Scientist: The target is the mitochondrial Cx9C motif-containing protein 4 from Agaricomycetes: MPSKPACQAEACDLQSCLNKHAYQPEKCDTVLRQLYECCDKFHTETSGSGESSACPQHSVVQRWLRNHPKGGA

The starting nanobody, numbered sequentially, is: QVQLVESGGGLVQAGDSLRLSCAASGLTLSDYIVGWFRQAPGREREFVASILWSIGLTYGTDSVKGRFAISRDNAKNTMYLQMNSLKPEDTAVYYCAAVRILAGRPSEVYWGQGTQVTVSS

Predicted complex (target, then binder):
Amino acid sequence: MPSKPACQAEACDLQSCLNKHAYQPEKCDTVLRQLYECCDKFHTETSGSGESSACPQHSVVQRWLRNHPKGGA
Amino acid sequence: QVQLVESGGGLVQAGDSLRLSCAASGLTLSDYIVGWFRQAPGREREFVASILWSIGLTYGTDSVKGRFAISRDNAKNTMYLQMNSLKPEDTAVYYCAAVRILAGRPSEVYWGQGTQVTVSS
């Protein structure tokens, strides 16, 4: 039985959201953020050496989170 | 240049099978969720089935479960929709679409031109 990739549940949620909204990604920022927060934690916990097919490379995740801060002011 | 090209549509009788293909060029599908949508005359475009390419995770809408199966051929950069036990209600233009999620810009969305599927009773 193959092991489940890290953050697969969050990737599932993103897929479901995108399908529901006919691939309008701006309607799915919350679930995308949840996936990227999971992926950031995964990359940090594996010190950048782990890979998950559900996660972008760490630099991509960090760039997105930097450009989409959760809080306003 | 990015292209998604559907093929395999046609006119069939109820109970028949068809296999649709969506061939991608100019992009690597491993960064994408790729899916099939359909639109019948006078109706809104609706989701049919999708695959998260990198891990092979598939979804299908309830109305097609058990009849349609989505699959991928990574070597050919091609997604398929096997449609069995077709019904007149499945009559629509079928579109493939891809949305990029694994390279930091999930706003990149591509749509194919569509292929007509007509199921006569």

Colleague: All structures and binding effects here are predicted by computation, not measured.

Scientist: What does S50D+L102I do to the nanobody?

Colleague: Predicted binding stays about level, so the start remains our template. In CDR2, S50 hydrogen-bonds to target Q15 and N19, while aspartate bonds to Q15 and Y23. In CDR3, isoleucine keeps target P56 but loses C55. Gains and losses may cancel.

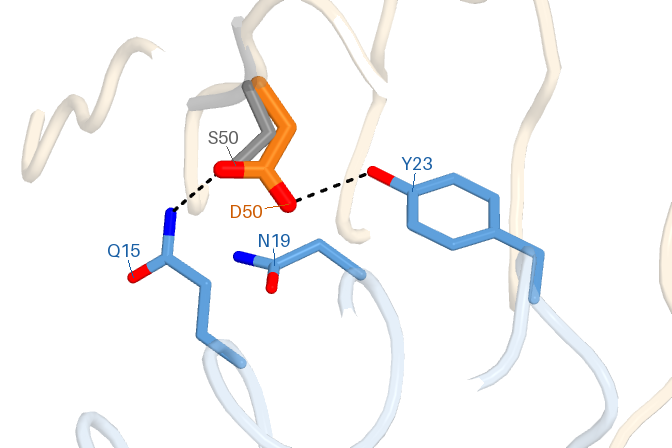
S50D beside target Q15, N19 and Y23, with the old side chain gray, the new orange and target residues blue. In every panel, a dashed line is a polar contact in that particular model; only those that persist from model to model count as bonds in the text.

Scientist: And S50Y?

Colleague: This mutant is predicted to bind worse. Its placement is too uncertain to read contacts from, but a bulky ring probably fits poorly where serine meets target Q15 and N19.

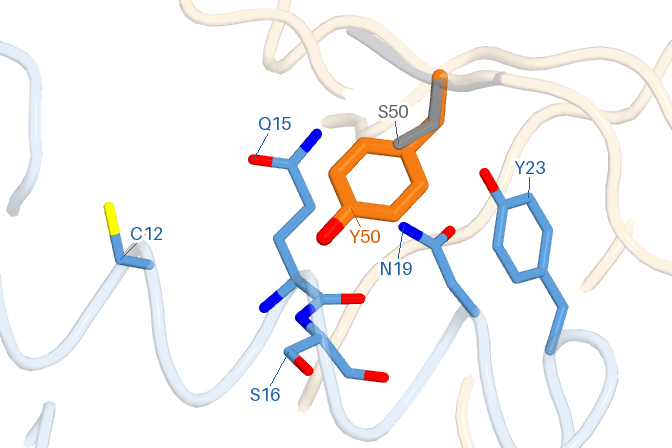
S50Y laid onto the template's pose, near target Q15, N19 and Y23.

Scientist: What about T58L, in CDR2?

Colleague: The prediction hardly moves. Threonine only grazes target Q15, and leucine finds no lasting partner.

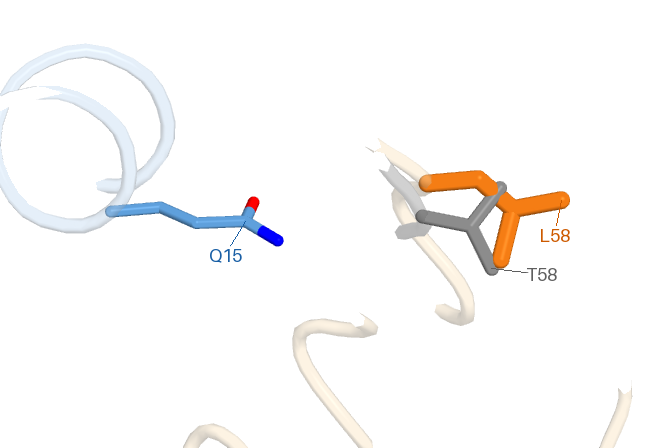
T58L with target Q15.

Scientist: And T28I, in CDR1?

Colleague: Predicted binding is essentially unchanged. Neither side chain stays in contact with the target.

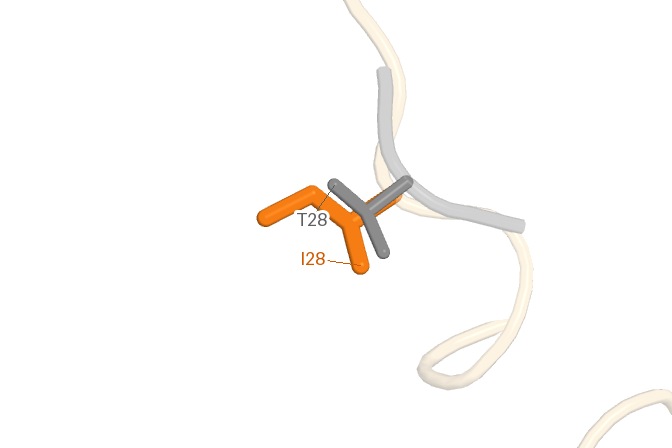
T28I, with no target residue near enough to draw.

Scientist: How does Y59F+S107E fare?

Colleague: It ties with the template in the prediction. Without its hydroxyl, the ring at CDR2 position 59 trades target S16 for C12 and Q15. At 107 in CDR3, either residue merely brushes target P25.

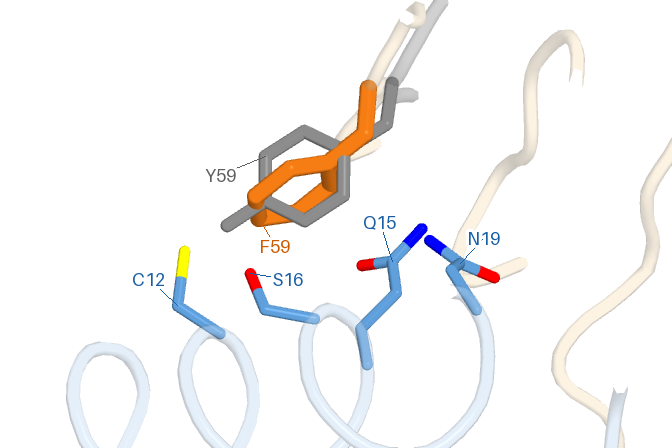
Y59F near target C12, Q15, S16 and N19.

Scientist: And Y59K?

Colleague: It comes out ahead in the prediction and becomes the template. Tyrosine rests against target S16, whereas lysine lies along C12, Q15 and S16 and hydrogen-bonds to S16. A long, flexible chain with a polar tip seems to suit this partly polar helix face.

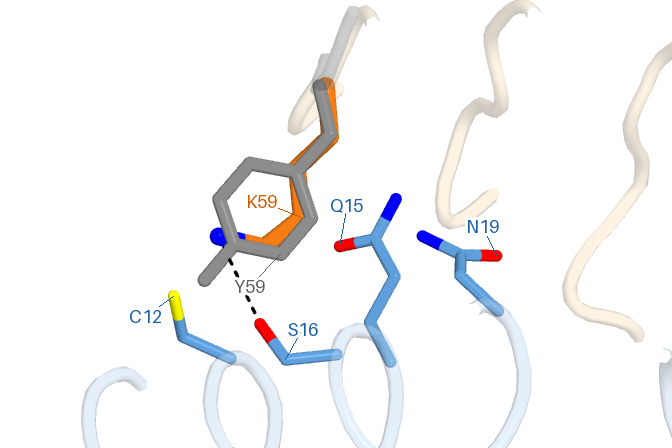
Y59K near target C12, Q15, S16 and N19.

Scientist: What happens with A98E+L102M, both in CDR3?

Colleague: The pair is predicted to bind worse. Position 98 skims target Y23 either way, while methionine gives up leucine's packing against target C55 and P56 and just grazes W64. That loss could matter, but so could the new charge.

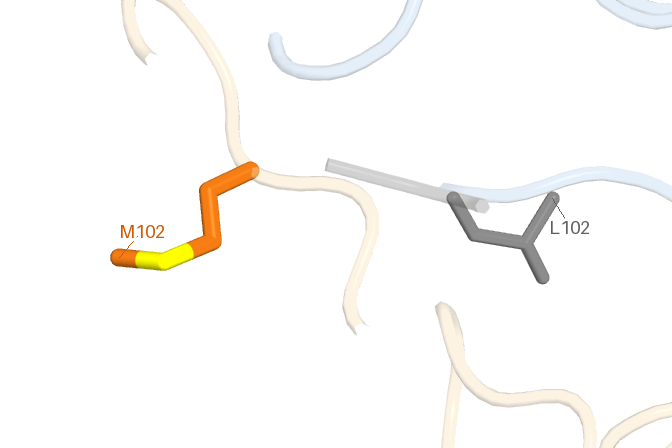
L102M, with the old binder laid onto the new pose and no target residue near enough to draw.

Scientist: And I55L+A103L?

Colleague: The predicted result is a draw. In CDR2, leucine 55 keeps target P5, S53 and A54 but loses Q8. In CDR3, leucine 103 only brushes target V60, so its extra bulk buries little.

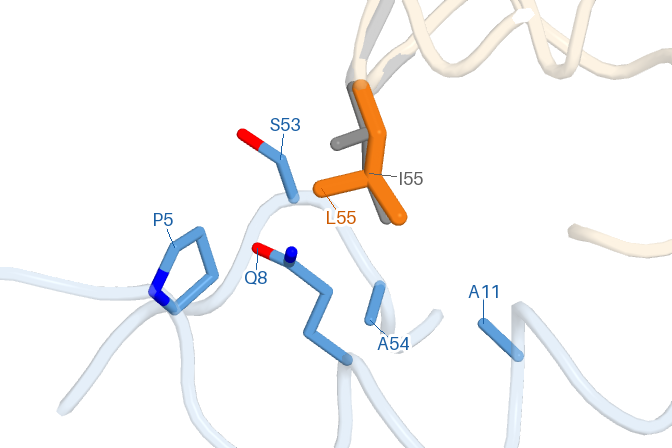
I55L near target P5, Q8, S53 and A54.

Scientist: What about S54F+K59T, both in CDR2?

Colleague: This mutant comes out behind in the prediction, with no reliable placement. It replaces both the serine that hydrogen-bonds to target S53's backbone and the lysine that bonds to target S16. Either change could be responsible.

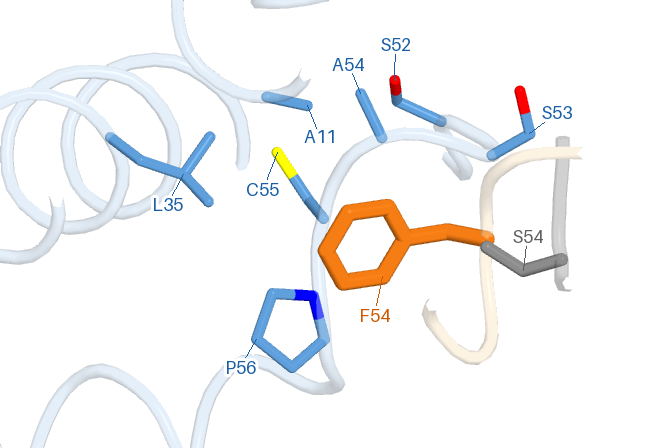
S54F near target A11, L35 and S52 through P56.

Scientist: And T58K?

Colleague: It makes no real predicted difference. Threonine's faint touch on target Q15 disappears, and lysine, like leucine, finds nothing to hold.

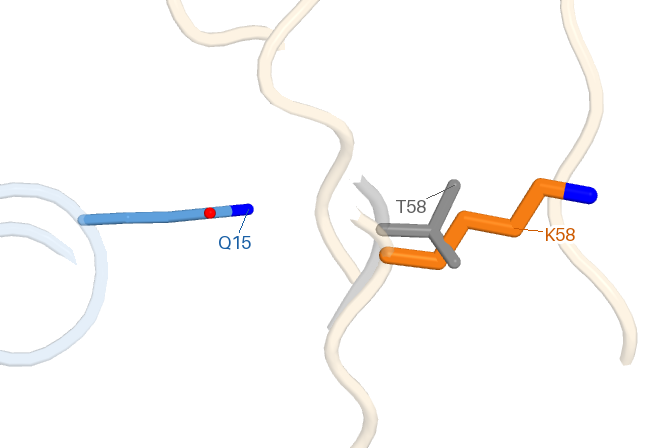
T58K with target Q15.

Scientist: How about A103S+V109T, in CDR3?

Colleague: The pair is predicted to bind better, and both mutations join the template. Valine 109 only grazes target Y23 in the previous template. Threonine, similarly shaped but carrying a hydroxyl, packs against Y23 and hydrogen-bonds to its backbone. Position 103 still skims target Y36 and V60, while the backbone of binder G104 gains a bond to Y36. Either mutation may contribute.

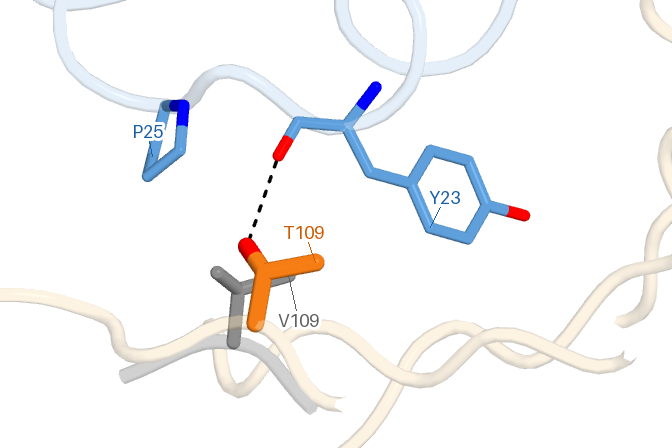
V109T beside target Y23 and P25.

Scientist: What does S54Y do?

Colleague: It falls far behind in the prediction. Tyrosine still touches target S53 but loses serine's hydrogen bond to that backbone, and binder G104's bond to target Y36 goes too. The ring may be too large for this spot.

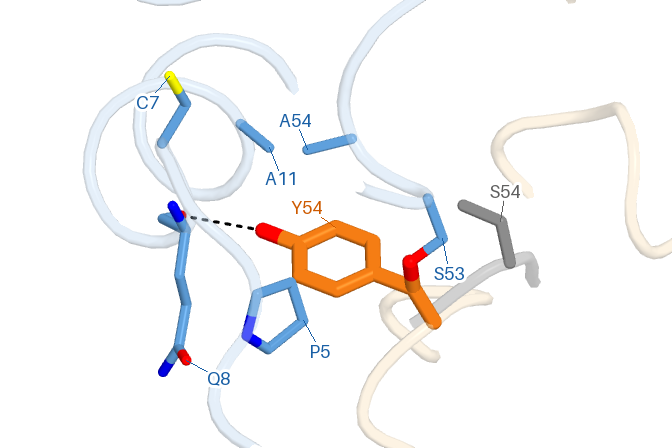
S54Y near target Q8, A11, S53 and A54, with the old binder laid onto the new pose.

Scientist: And S54D?

Colleague: It is predicted to bind far worse. Aspartate keeps no steady contact with the target, so size is probably not the whole story. Serine's hydroxyl can donate a hydrogen bond to the backbone of target S53, which a charged carboxylate cannot.

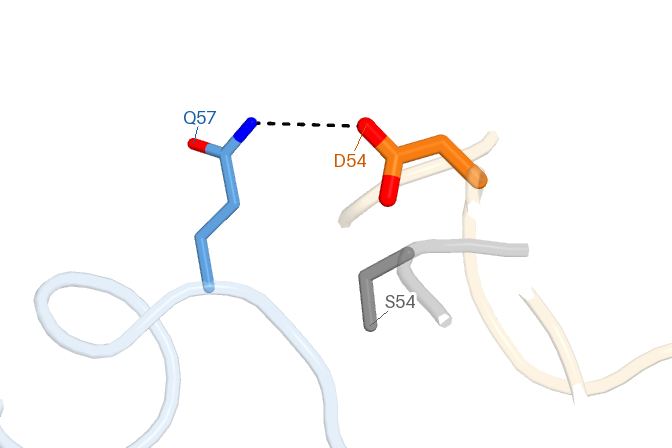
S54D with target Q57, the old binder laid onto the new pose.

Scientist: What about L52F, in CDR2?

Colleague: This one is predicted to bind far better and takes over as the template. Leucine touches target A11, while phenylalanine spans A11 and Q15. Alanine's small side chain plausibly leaves room for a flat ring against the helix. Binder I33 and I101 also gain target L14 and L32, respectively, although binder I55 loses Q8.

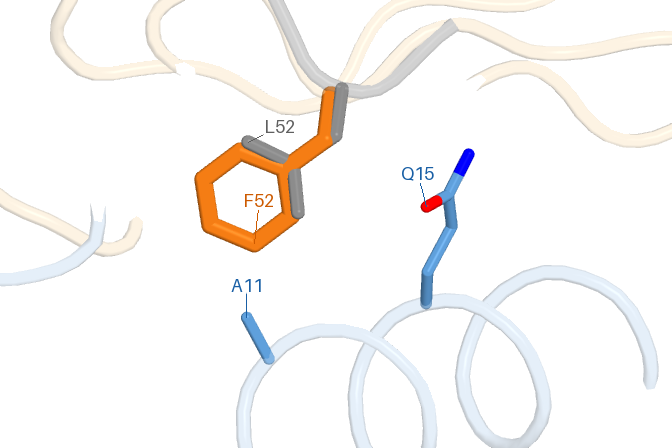
L52F beside target A11 and Q15.

Scientist: And I101V+G104A, in CDR3?

Colleague: The mutant comes out ahead in the prediction, so both are carried forward. Valine loses target L32 but retains L14 and the backbone bond to Y36. Alanine packs against target R63, and the backbone bond to Y36 passes from binder 104 to 103. The loop may settle more snugly, but I can't separate the two effects.

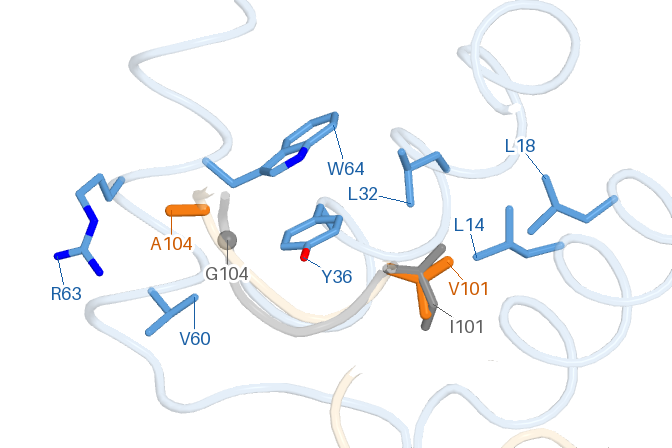
I101V+G104A near target L14, L32, Y36 and R63.

Scientist: How does S50T fare?

Colleague: Predicted binding gets worse. Threonine keeps serine's bonds to target Q15 and N19, adds a backbone bond to Q15, and packs against N19 and Y23. Those contacts don't explain the decline, though its extra methyl might crowd the site.

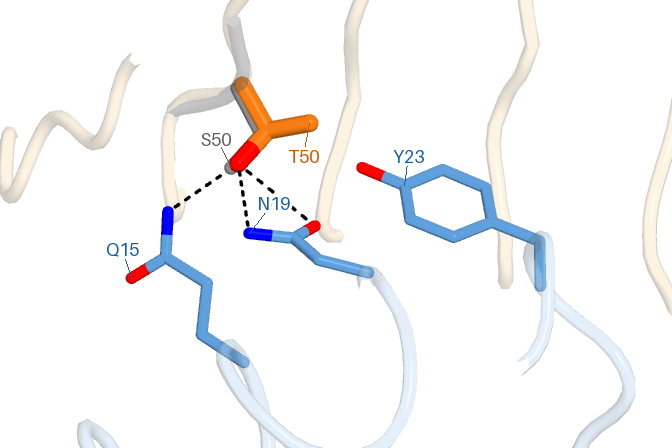
S50T beside target Q15, N19 and Y23.

Scientist: And K59T+L102V?

Colleague: The prediction puts it far behind. Threonine bonds to target N19 but gives up lysine's hold on C12, Q15 and S16. Valine keeps target P56 and loses A54. Both side chains are shorter, so lost reach at either could be the cause.

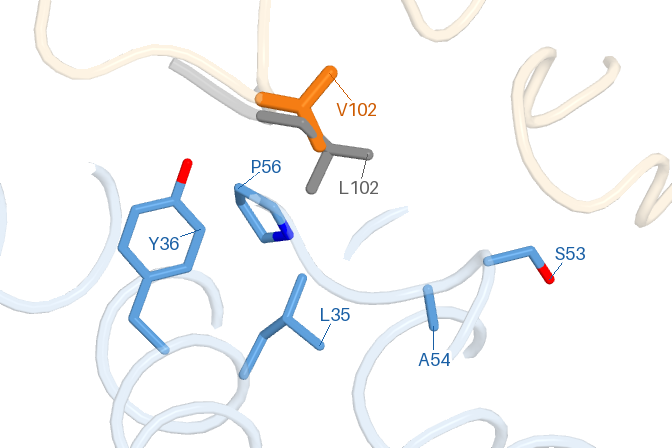
L102V near target S53, A54 and P56.

Scientist: What about L57A, in CDR2?

Colleague: Predicted binding holds about steady, and the template stays. Alanine loses leucine's packing against target C12 and Q15 but keeps the backbone hydrogen bond to Q15, suggesting that the side chain contributes little.

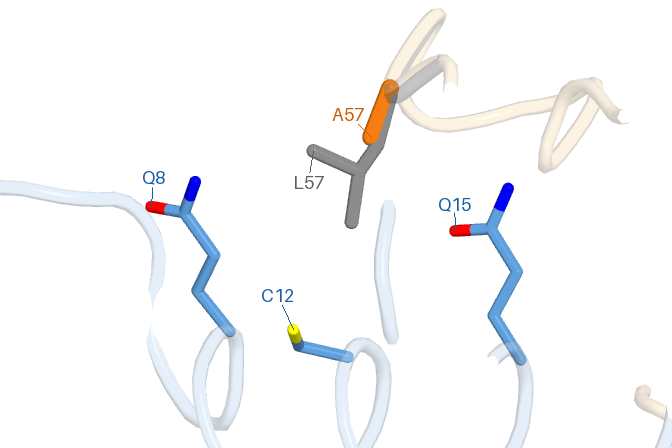
L57A near target Q8, C12 and Q15.

Scientist: Which design is best overall?

Colleague: It is L52F+Y59K+I101V+A103S+G104A+V109T, predicted to bind far better than the start, with a confidently modelled interface: QVQLVESGGGLVQAGDSLRLSCAASGLTLSDYIVGWFRQAPGREREFVASIFWSIGLTKGTDSVKGRFAISRDNAKNTMYLQMNSLKPEDTAVYYCAAVRVLSARPSETYWGQGTQVTVSS

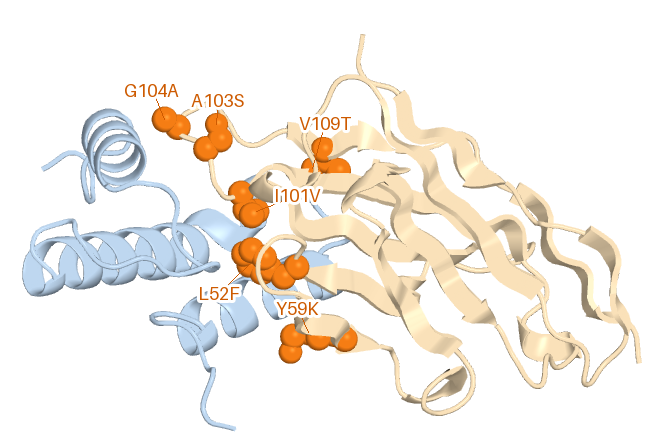
The final complex, target pale blue and binder pale orange, with side chains that differ from the start as orange spheres.

Scientist: So what does this target want from a binder?

Colleague: The predictions favor a close fit between CDR2 and the target helix running from A11 to N19. That means an aromatic ring at binder 52 over A11 and Q15, lysine at 59 reaching S16, and serine at 50 bonding to Q15 and N19. Serine is also favored at 54, against target S53's backbone.

In CDR3, the best model has valine 101 on target L14, leucine 102 on A54 and P56, alanine 104 on R63, and backbone bonds from 101 and 103 to Y36. Threonine 109 bonds to target Y23's backbone, while binder F37, A97 and V99 pack around that residue. These CDR3 preferences are less certain, because the mutations come in pairs.

Positions 28, 57 and 58 tolerate the changes tried. The predictions argue against tyrosine or threonine at 50 and against rings or aspartate at 54, and they suggest caution in shortening 59 and 102 together.